The site on bacterial ribosomal RNA large subunit methyltransferase H posed a problem of mixed chemistry: a binder had to cover aliphatic and aromatic side chains on a largely helical surface while accommodating the charged residues among them. All structures and binding effects described here were computed rather than measured, and remain predictions however plausible they seem.

Target sequence: MTIKFLCVGKITESYLQEAIEDYLKRLRHYTSIEYREIKAEKRKKTENDLQIRQREYERLCQAITPQELVIALDEHGTAYSSLEFSQLLAQYQRRGEVKTVTFVIGGATGFAEEFLRKARAIVSLSCMTFPHQLCRLILVEQVYRAYTILAGEPYHKM

Starting minibinder, 68 residues: SSEEEMRRLAREMKELADELGIDMAPIPMPNPNGEPVVYVLFNGRLEELDEEQARRKIEELRRELAAQ

Predicted complex (target, then binder):
Amino acid sequence: MTIKFLCVGKITESYLQEAIEDYLKRLRHYTSIEYREIKAEKRKKTENDLQIRQREYERLCQAITPQELVIALDEHGTAYSSLEFSQLLAQYQRRGEVKTVTFVIGGATGFAEEFLRKARAIVSLSCMTFPHQLCRLILVEQVYRAYTILAGEPYHKM
Amino acid sequence: SSEEEMRRLAREMKELADELGIDMAPIPMPNPNGEPVVYVLFNGRLEELDEEQARRKIEELRRELAAQ
């Protein structure tokens, strides 16, 4: 099974980029990893947030195939414990229907409603009250933590 | 600048954590409402540190290293 991270926007802090790459490297020990950034839409002078979300939705759809299982990260999603999150991943990893699980982090204005309706799951992370770019690090670390739990490794402390 | 200082403190914090074998990711970030801060990811939790708190964390790590 491939874990894909699809993120709107670039990481602007080098220490954050390095931390993300370190966890991605650790994750590649457990499974196949894809990581992709798509360009954040810039607000045009006459646009509101809904119009920005619609353009980002179109770009996200172009980056996702119908066979990918989409998990959207949103503040109104379900909050999972680390154990529950590992069980969610184990459920998808159980044989044969799902090749790619794609975690999507939207832009600063959030997701279009159409995207959220199409997602298989909507997950909330504790980082949603912090600067948006930090959510990417938390997501990658939480996925790594889930794999250590499934492997019975001592990284996670209950 | 205070931003440059916070980056230096984050680097030092990371170097000390690495020497101790501690899995810690210190991330200096701009603070739109004030002075720059360092976010520290440790045990799956984010903690926000201002400059004074970052310096105290560094002193703690130095003491732990010296005690080895």

In the starting model, the binder's strands placed Ile27, Tyr39, Leu41 and Leu46 on a nonpolar patch that included target Leu16, Phe130, Leu134, Leu137 and Ile138. Binder Arg7, Arg11 and Pro28 lay against target Tyr15, and salt bridges joined binder Arg7 to target Glu13 and binder Asp23 to target Arg26. Each candidate was built from and compared with the best design so far, called the reference.

The first candidate, D23M/I27V, left predicted affinity about the same and was not retained. Binder Met23 exchanged the salt bridge for packing against target Tyr23, Arg26 and Tyr155, while the shorter Val27 lost target Tyr15 and Leu137. A gain and a loss may have cancelled.

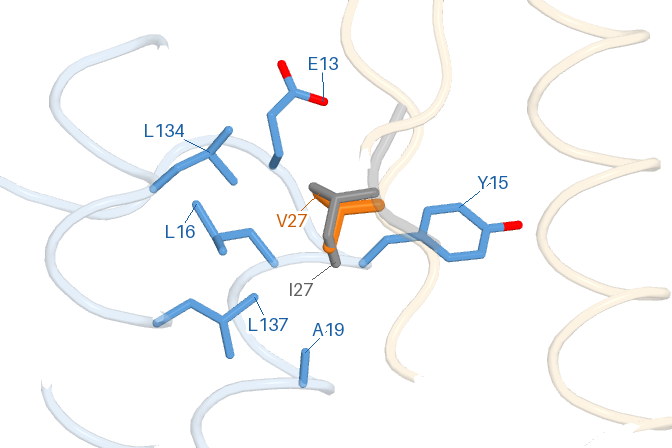
I27V near target Tyr15, Leu16, Leu134 and Leu137, with the old side chain gray, the new one orange and target residues blue. In every panel, a dashed line is a polar contact in that particular model; a bond that most other predictions lack is treated as absent in the text.

I27P/Y39F had a strongly negative predicted effect. No reliable pose emerged, so new contacts could not be assigned. Proline lacks a backbone NH and may have distorted the strand where binder Ile27 had met the target's leucines, but the loss of the binder's Tyr39 hydroxyl could also have contributed.

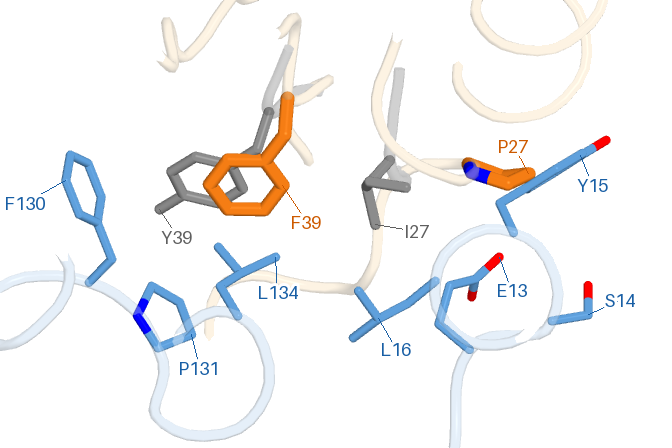
I27P/Y39F laid onto the reference pose, near target Tyr15, Leu16, Phe130 and Leu134.

With R11L/P28R/Y39F, predicted affinity was much lower, and the binder again could not be placed with confidence. The changes replaced two partners of target Tyr15, including the hydrogen-bonding Arg11, and removed the hydroxyl of binder Tyr39. Their separate costs were unresolved.

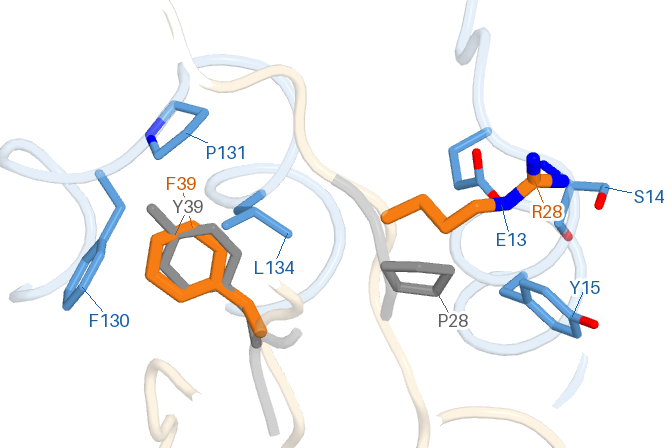
P28R and Y39F laid onto the reference pose, near target Tyr15, Phe130 and Pro131.

R7E/E15R/D23M gave higher predicted affinity and became the reference. Binder Met23 again lay against target Tyr23, Arg26 and Tyr155, whose rings and methylene groups suit a flexible nonpolar side chain. Binder Glu7 still touched target Tyr15 but lost the salt bridge to target Glu13, which binder Pro30 now contacted. Binder Arg15 made no lasting contact. Methionine offered a plausible explanation, although its contribution was not isolated.

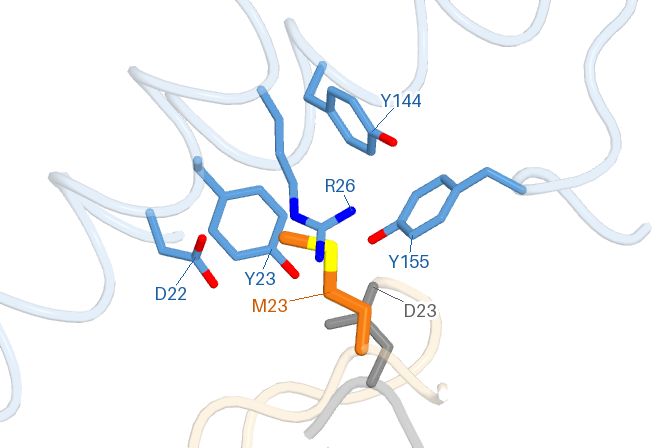
D23M among target Tyr23, Arg26, Tyr144 and Tyr155.

The single change I27M made predicted affinity much lower. Binder Met27 kept the contacts with target Tyr15, Leu16 and Leu137 and added Leu134, so contacts did not explain the result. The position may favor isoleucine's β-branched shape, which suits a strand and gives up less flexibility on burial.

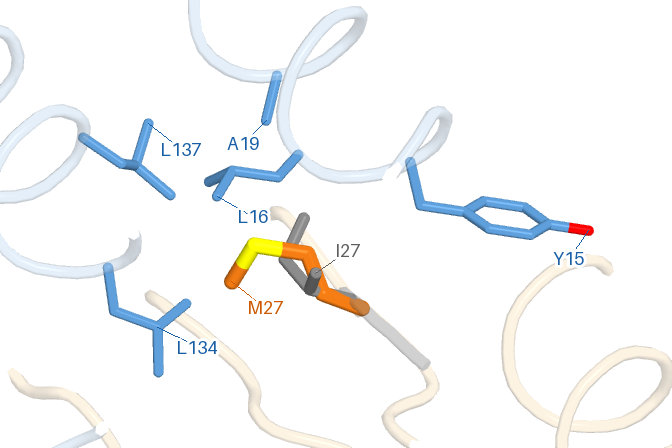
I27M beside target Tyr15, Leu16, Leu134 and Leu137.

For E7R/A25I/I27L, the predicted effect was strongly negative. Binder Arg7 made no steady contact where glutamate had touched target Tyr15. However, binder Ile25 reached target Tyr23, Leu27 kept isoleucine's partners, and Met29 gained target Leu134. The contacts gave little reason for so large a loss, though a shape preference at binder position 27 would fit it.

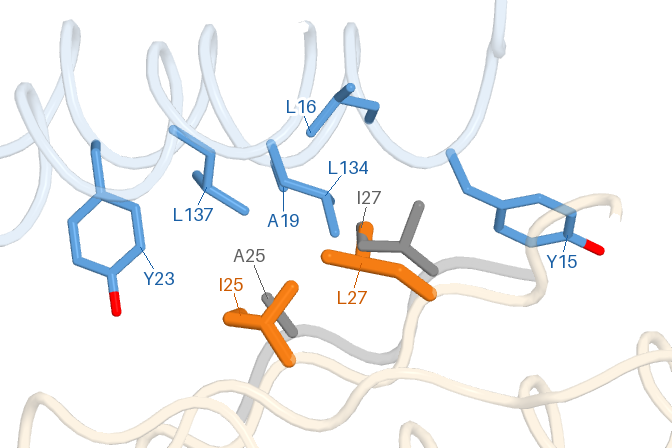
A25I and I27L near target Tyr15, Leu16, Tyr23 and Leu137.

Y39V/L41E/L46F yielded much lower predicted affinity and no dependable pose. All three original side chains had rested on the target surface around Phe130, Leu134 and Leu137. Binder Glu41 would put a carboxylate near target Glu141, a likely source of repulsion, while the smaller Val39 and larger Phe46 may have spoiled the fit.

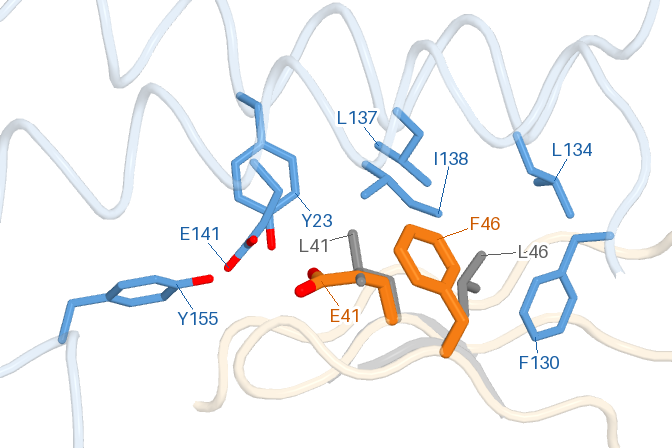
L41E and L46F laid onto the reference pose, near target Phe130, Leu137, Ile138 and Glu141.

M23N/P26A had a negative predicted effect. Binder Asn23 formed a hydrogen bond with target Arg26 and kept Tyr155 but lost Tyr23, and binder Ala26 gave up a marginal contact with target Tyr15. Elsewhere, binder Lys14 came close to the like-charged target Arg26, and binder Asn43 lost a backbone hydrogen bond to target Arg145. The new polar contact apparently did not compensate.

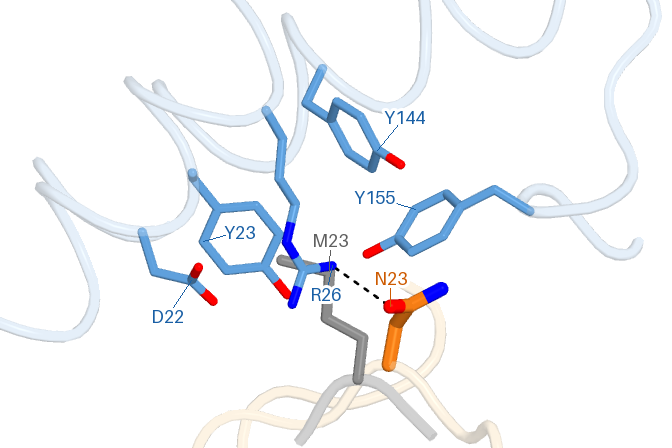
M23N beside target Tyr23, Arg26 and Tyr155.

Predicted affinity for K14R/M29I/L41K was much lower, and its placement was uncertain. Binder Arg14 could in principle have preserved lysine's salt bridge to target Asp22. Likelier liabilities were the charge of binder Lys41 against target Leu137, or the branching of binder Ile29 where methionine had reached target Glu13 and Pro131.

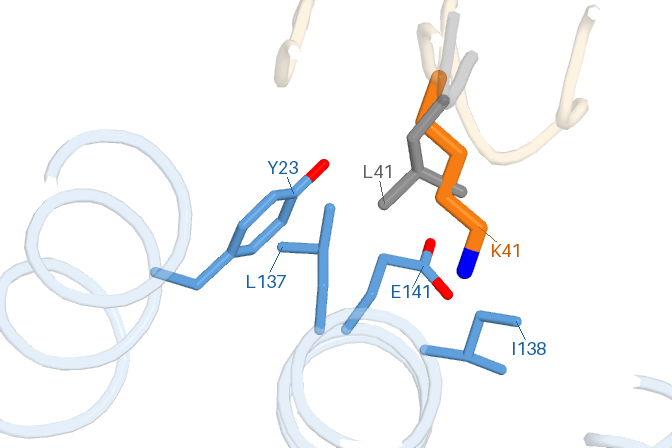
L41K laid onto the reference pose, near target Leu137, Ile138 and Glu141.

I27L/L41R/G44P also had a strongly negative predicted effect, with no trustworthy pose. Although target Glu141 offered an opposite charge, binder Arg41 may have been poorly suited to the adjoining nonpolar surface. Replacing the binder's Ile27 and stiffening its loop at Gly44 were other possible causes.

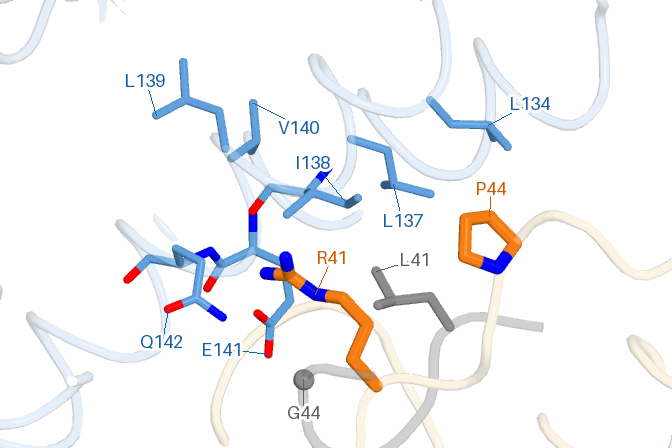
L41R and G44P laid onto the reference pose, near target Leu137, Glu141 and Gln142.

R11N was essentially neutral in the predictions, and the reference stood. Binder Asn11 both contacted and hydrogen-bonded to target Tyr15, as arginine had, suggesting that this role did not need a positive charge. The backbone hydrogen bond between binder Asn43 and target Arg145 disappeared without evident cost.

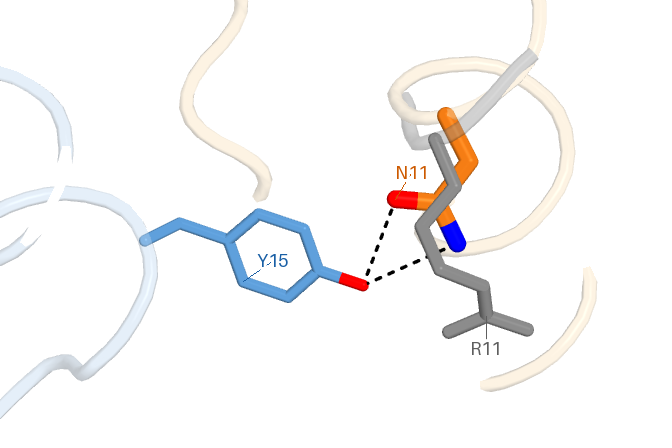
R11N beside target Tyr15.

L41F/G44Q resulted in lower predicted affinity. Binder Phe41 added contact with target Ile138, and binder Gln44 hydrogen-bonded to target Ser82 and lay against Arg145. Other contacts shifted: the binder's Met29 and Pro32 gained target Leu134 and Pro131, respectively, while its Leu46 lost target Ile138, Pro30 lost target Glu13 and Asn43 lost its hydrogen bond. The added bulk may have displaced existing packing.

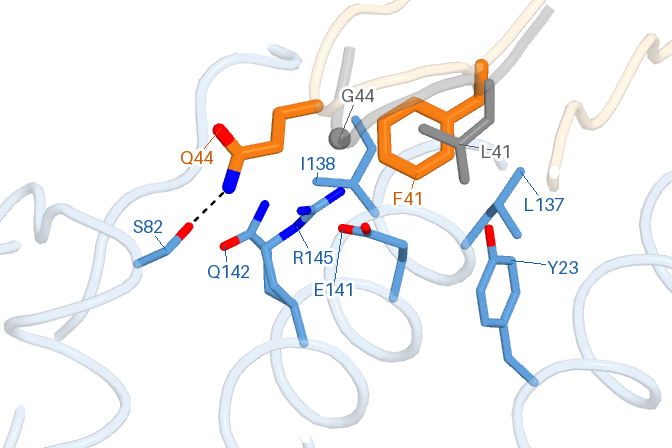
L41F/G44Q near target Ser82, Ile138, Glu141 and Arg145.

P32E had a positive predicted effect and was carried into the reference. Where proline had made no steady contact, binder Glu32 rested against target Pro131, and binder Met29 gained target Leu134. The binder's Pro30 contact and Asn43 hydrogen bond were lost here too. Removing proline may have let the loop settle against the target, since no salt bridge appeared to account for the gain.

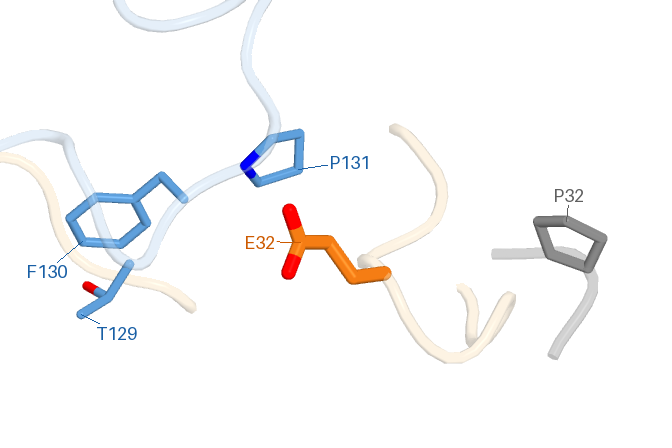
P32E near target Thr129, Phe130 and Pro131, with the old binder laid onto the new pose.

After N43D, predicted affinity was about unchanged, so asparagine was kept. Binder Asp43 formed a salt bridge with target Arg145, which Asn43 had only grazed. The attraction may have been offset by the cost of removing water from the charges.

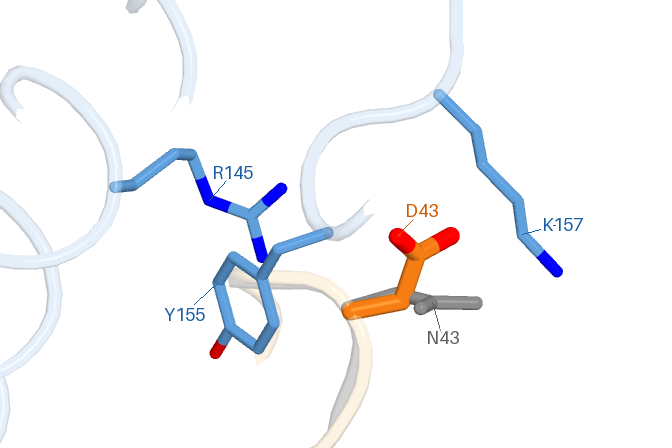
N43D near target Arg145, Tyr155 and Lys157.

E32D likewise made little difference to predicted affinity and was not adopted. Binder Asp32 maintained the contact with target Pro131, suggesting that glutamate's extra length was unnecessary.

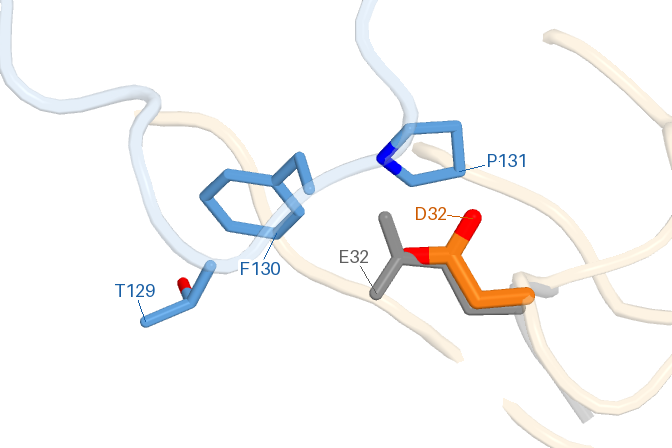
E32D beside target Thr129, Phe130 and Pro131.

The predicted effect of P28A/Y39F/E48K was strongly negative. Binder Ala28 lost proline's packing on target Tyr15, Lys48 lost a slight contact with target Phe130, and Glu32 no longer touched target Pro131. Binder Phe39 kept all of tyrosine's partners. The lost packing was a plausible cause, but every candidate containing Y39F had fared badly, so a role for the hydroxyl could not be excluded.

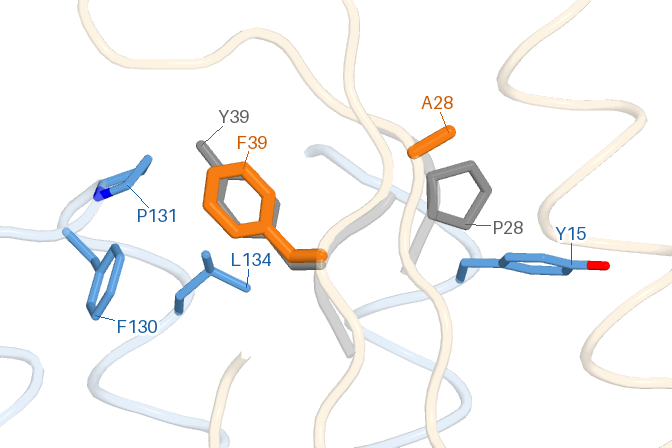
P28A and Y39F near target Tyr15, Phe130, Pro131 and Leu134.

E32Q/L46S gave much lower predicted affinity. Binder Gln32 gained hydrogen bonds to the backbone of target Thr129 and Phe130, but binder Ser46 kept only target Phe130, losing Leu134 and Ile138. The binder's Met23 and Met29 also lost target Tyr144 and Leu134, respectively. Placing a small polar residue over the nonpolar patch was the likelier cause, although the changes were not tested separately.

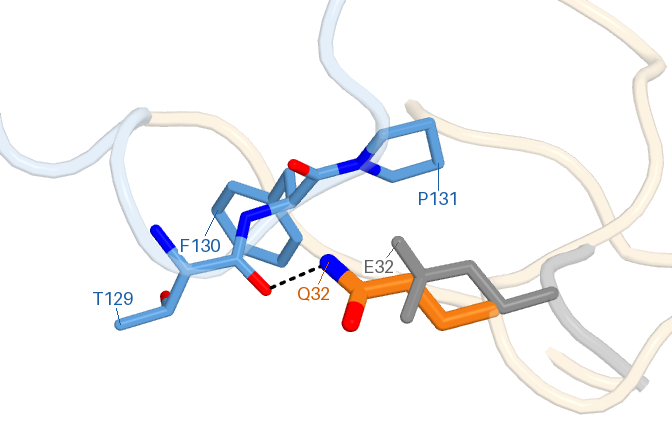
E32Q beside target Thr129, Phe130 and Pro131.

With P26V/E32N, predicted affinity was higher, and both changes entered the reference. Binder Asn32 stayed against target Pro131 and added a hydrogen bond to the backbone of target Thr129, while binder Val26 only brushed target Tyr15. An amide, unlike a carboxylate, can donate to a backbone carbonyl, and valine suits a strand better than proline does. Either could have helped.

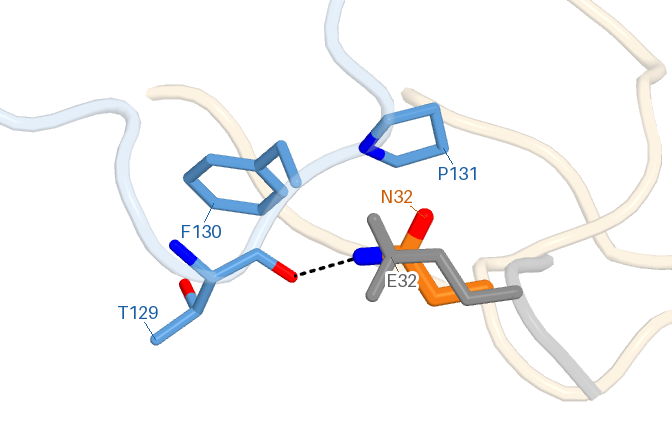
E32N beside target Thr129, Phe130 and Pro131.

R11M/I27S had a negative predicted effect. Binder Met11 remained against target Tyr15 without the hydrogen bond. Binder Ser27 touched target Leu16 and hydrogen-bonded to its backbone, but lost target Tyr15, Ala19 and Leu137. That bond apparently did not make up for the combined losses.

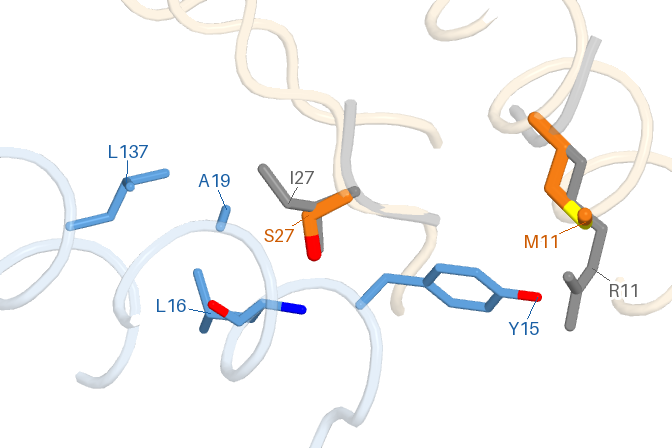
R11M/I27S near target Tyr15, Leu16, Ala19 and Leu137.

The best design was therefore the P26V/E32N candidate, which differed from the start by R7E/E15R/D23M/P26V/P32N. Its predicted affinity was much higher than that of the starting design, and its interface was modelled with confidence.

Final sequence: SSEEEMERLAREMKRLADELGIMMAVIPMPNNNGEPVVYVLFNGRLEELDEEQARRKIEELRRELAAQ

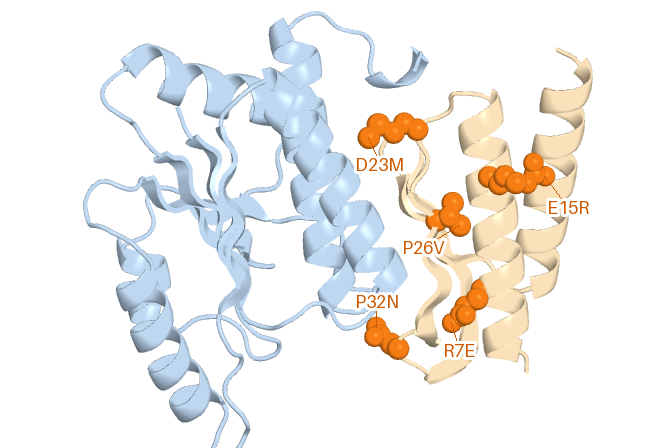
The final complex, with the target pale blue, the binder pale orange and side chains that differ from the start as orange spheres.

Overall, the predictions favored a nonpolar strand surface, with binder Ile27 against target Tyr15, Leu16, Ala19 and Leu137, and binder Tyr39, Leu41 and Leu46 covering the patch around target Phe130, Leu134, Leu137 and Ile138. Around this core, they favored binder Pro28 and a hydrogen-bonding residue at position 11 against target Tyr15, and retained binder Met29 between target Glu13, Pro131 and Leu134. At the edges, the preferred designs had methionine at binder position 23 among the target's tyrosines, and a polar residue at position 32 on target Pro131, with asparagine also reaching the target backbone.

The predictions disfavored methionine at binder position 27, the only loss traced to a single change. Less directly, they argued against other departures from β-branching there, charge or added bulk at position 41, serine at position 46, and replacement of binder Pro28 or Tyr39. An added salt bridge or hydrogen bond did not by itself ensure higher predicted affinity, particularly when nonpolar packing was lost alongside it.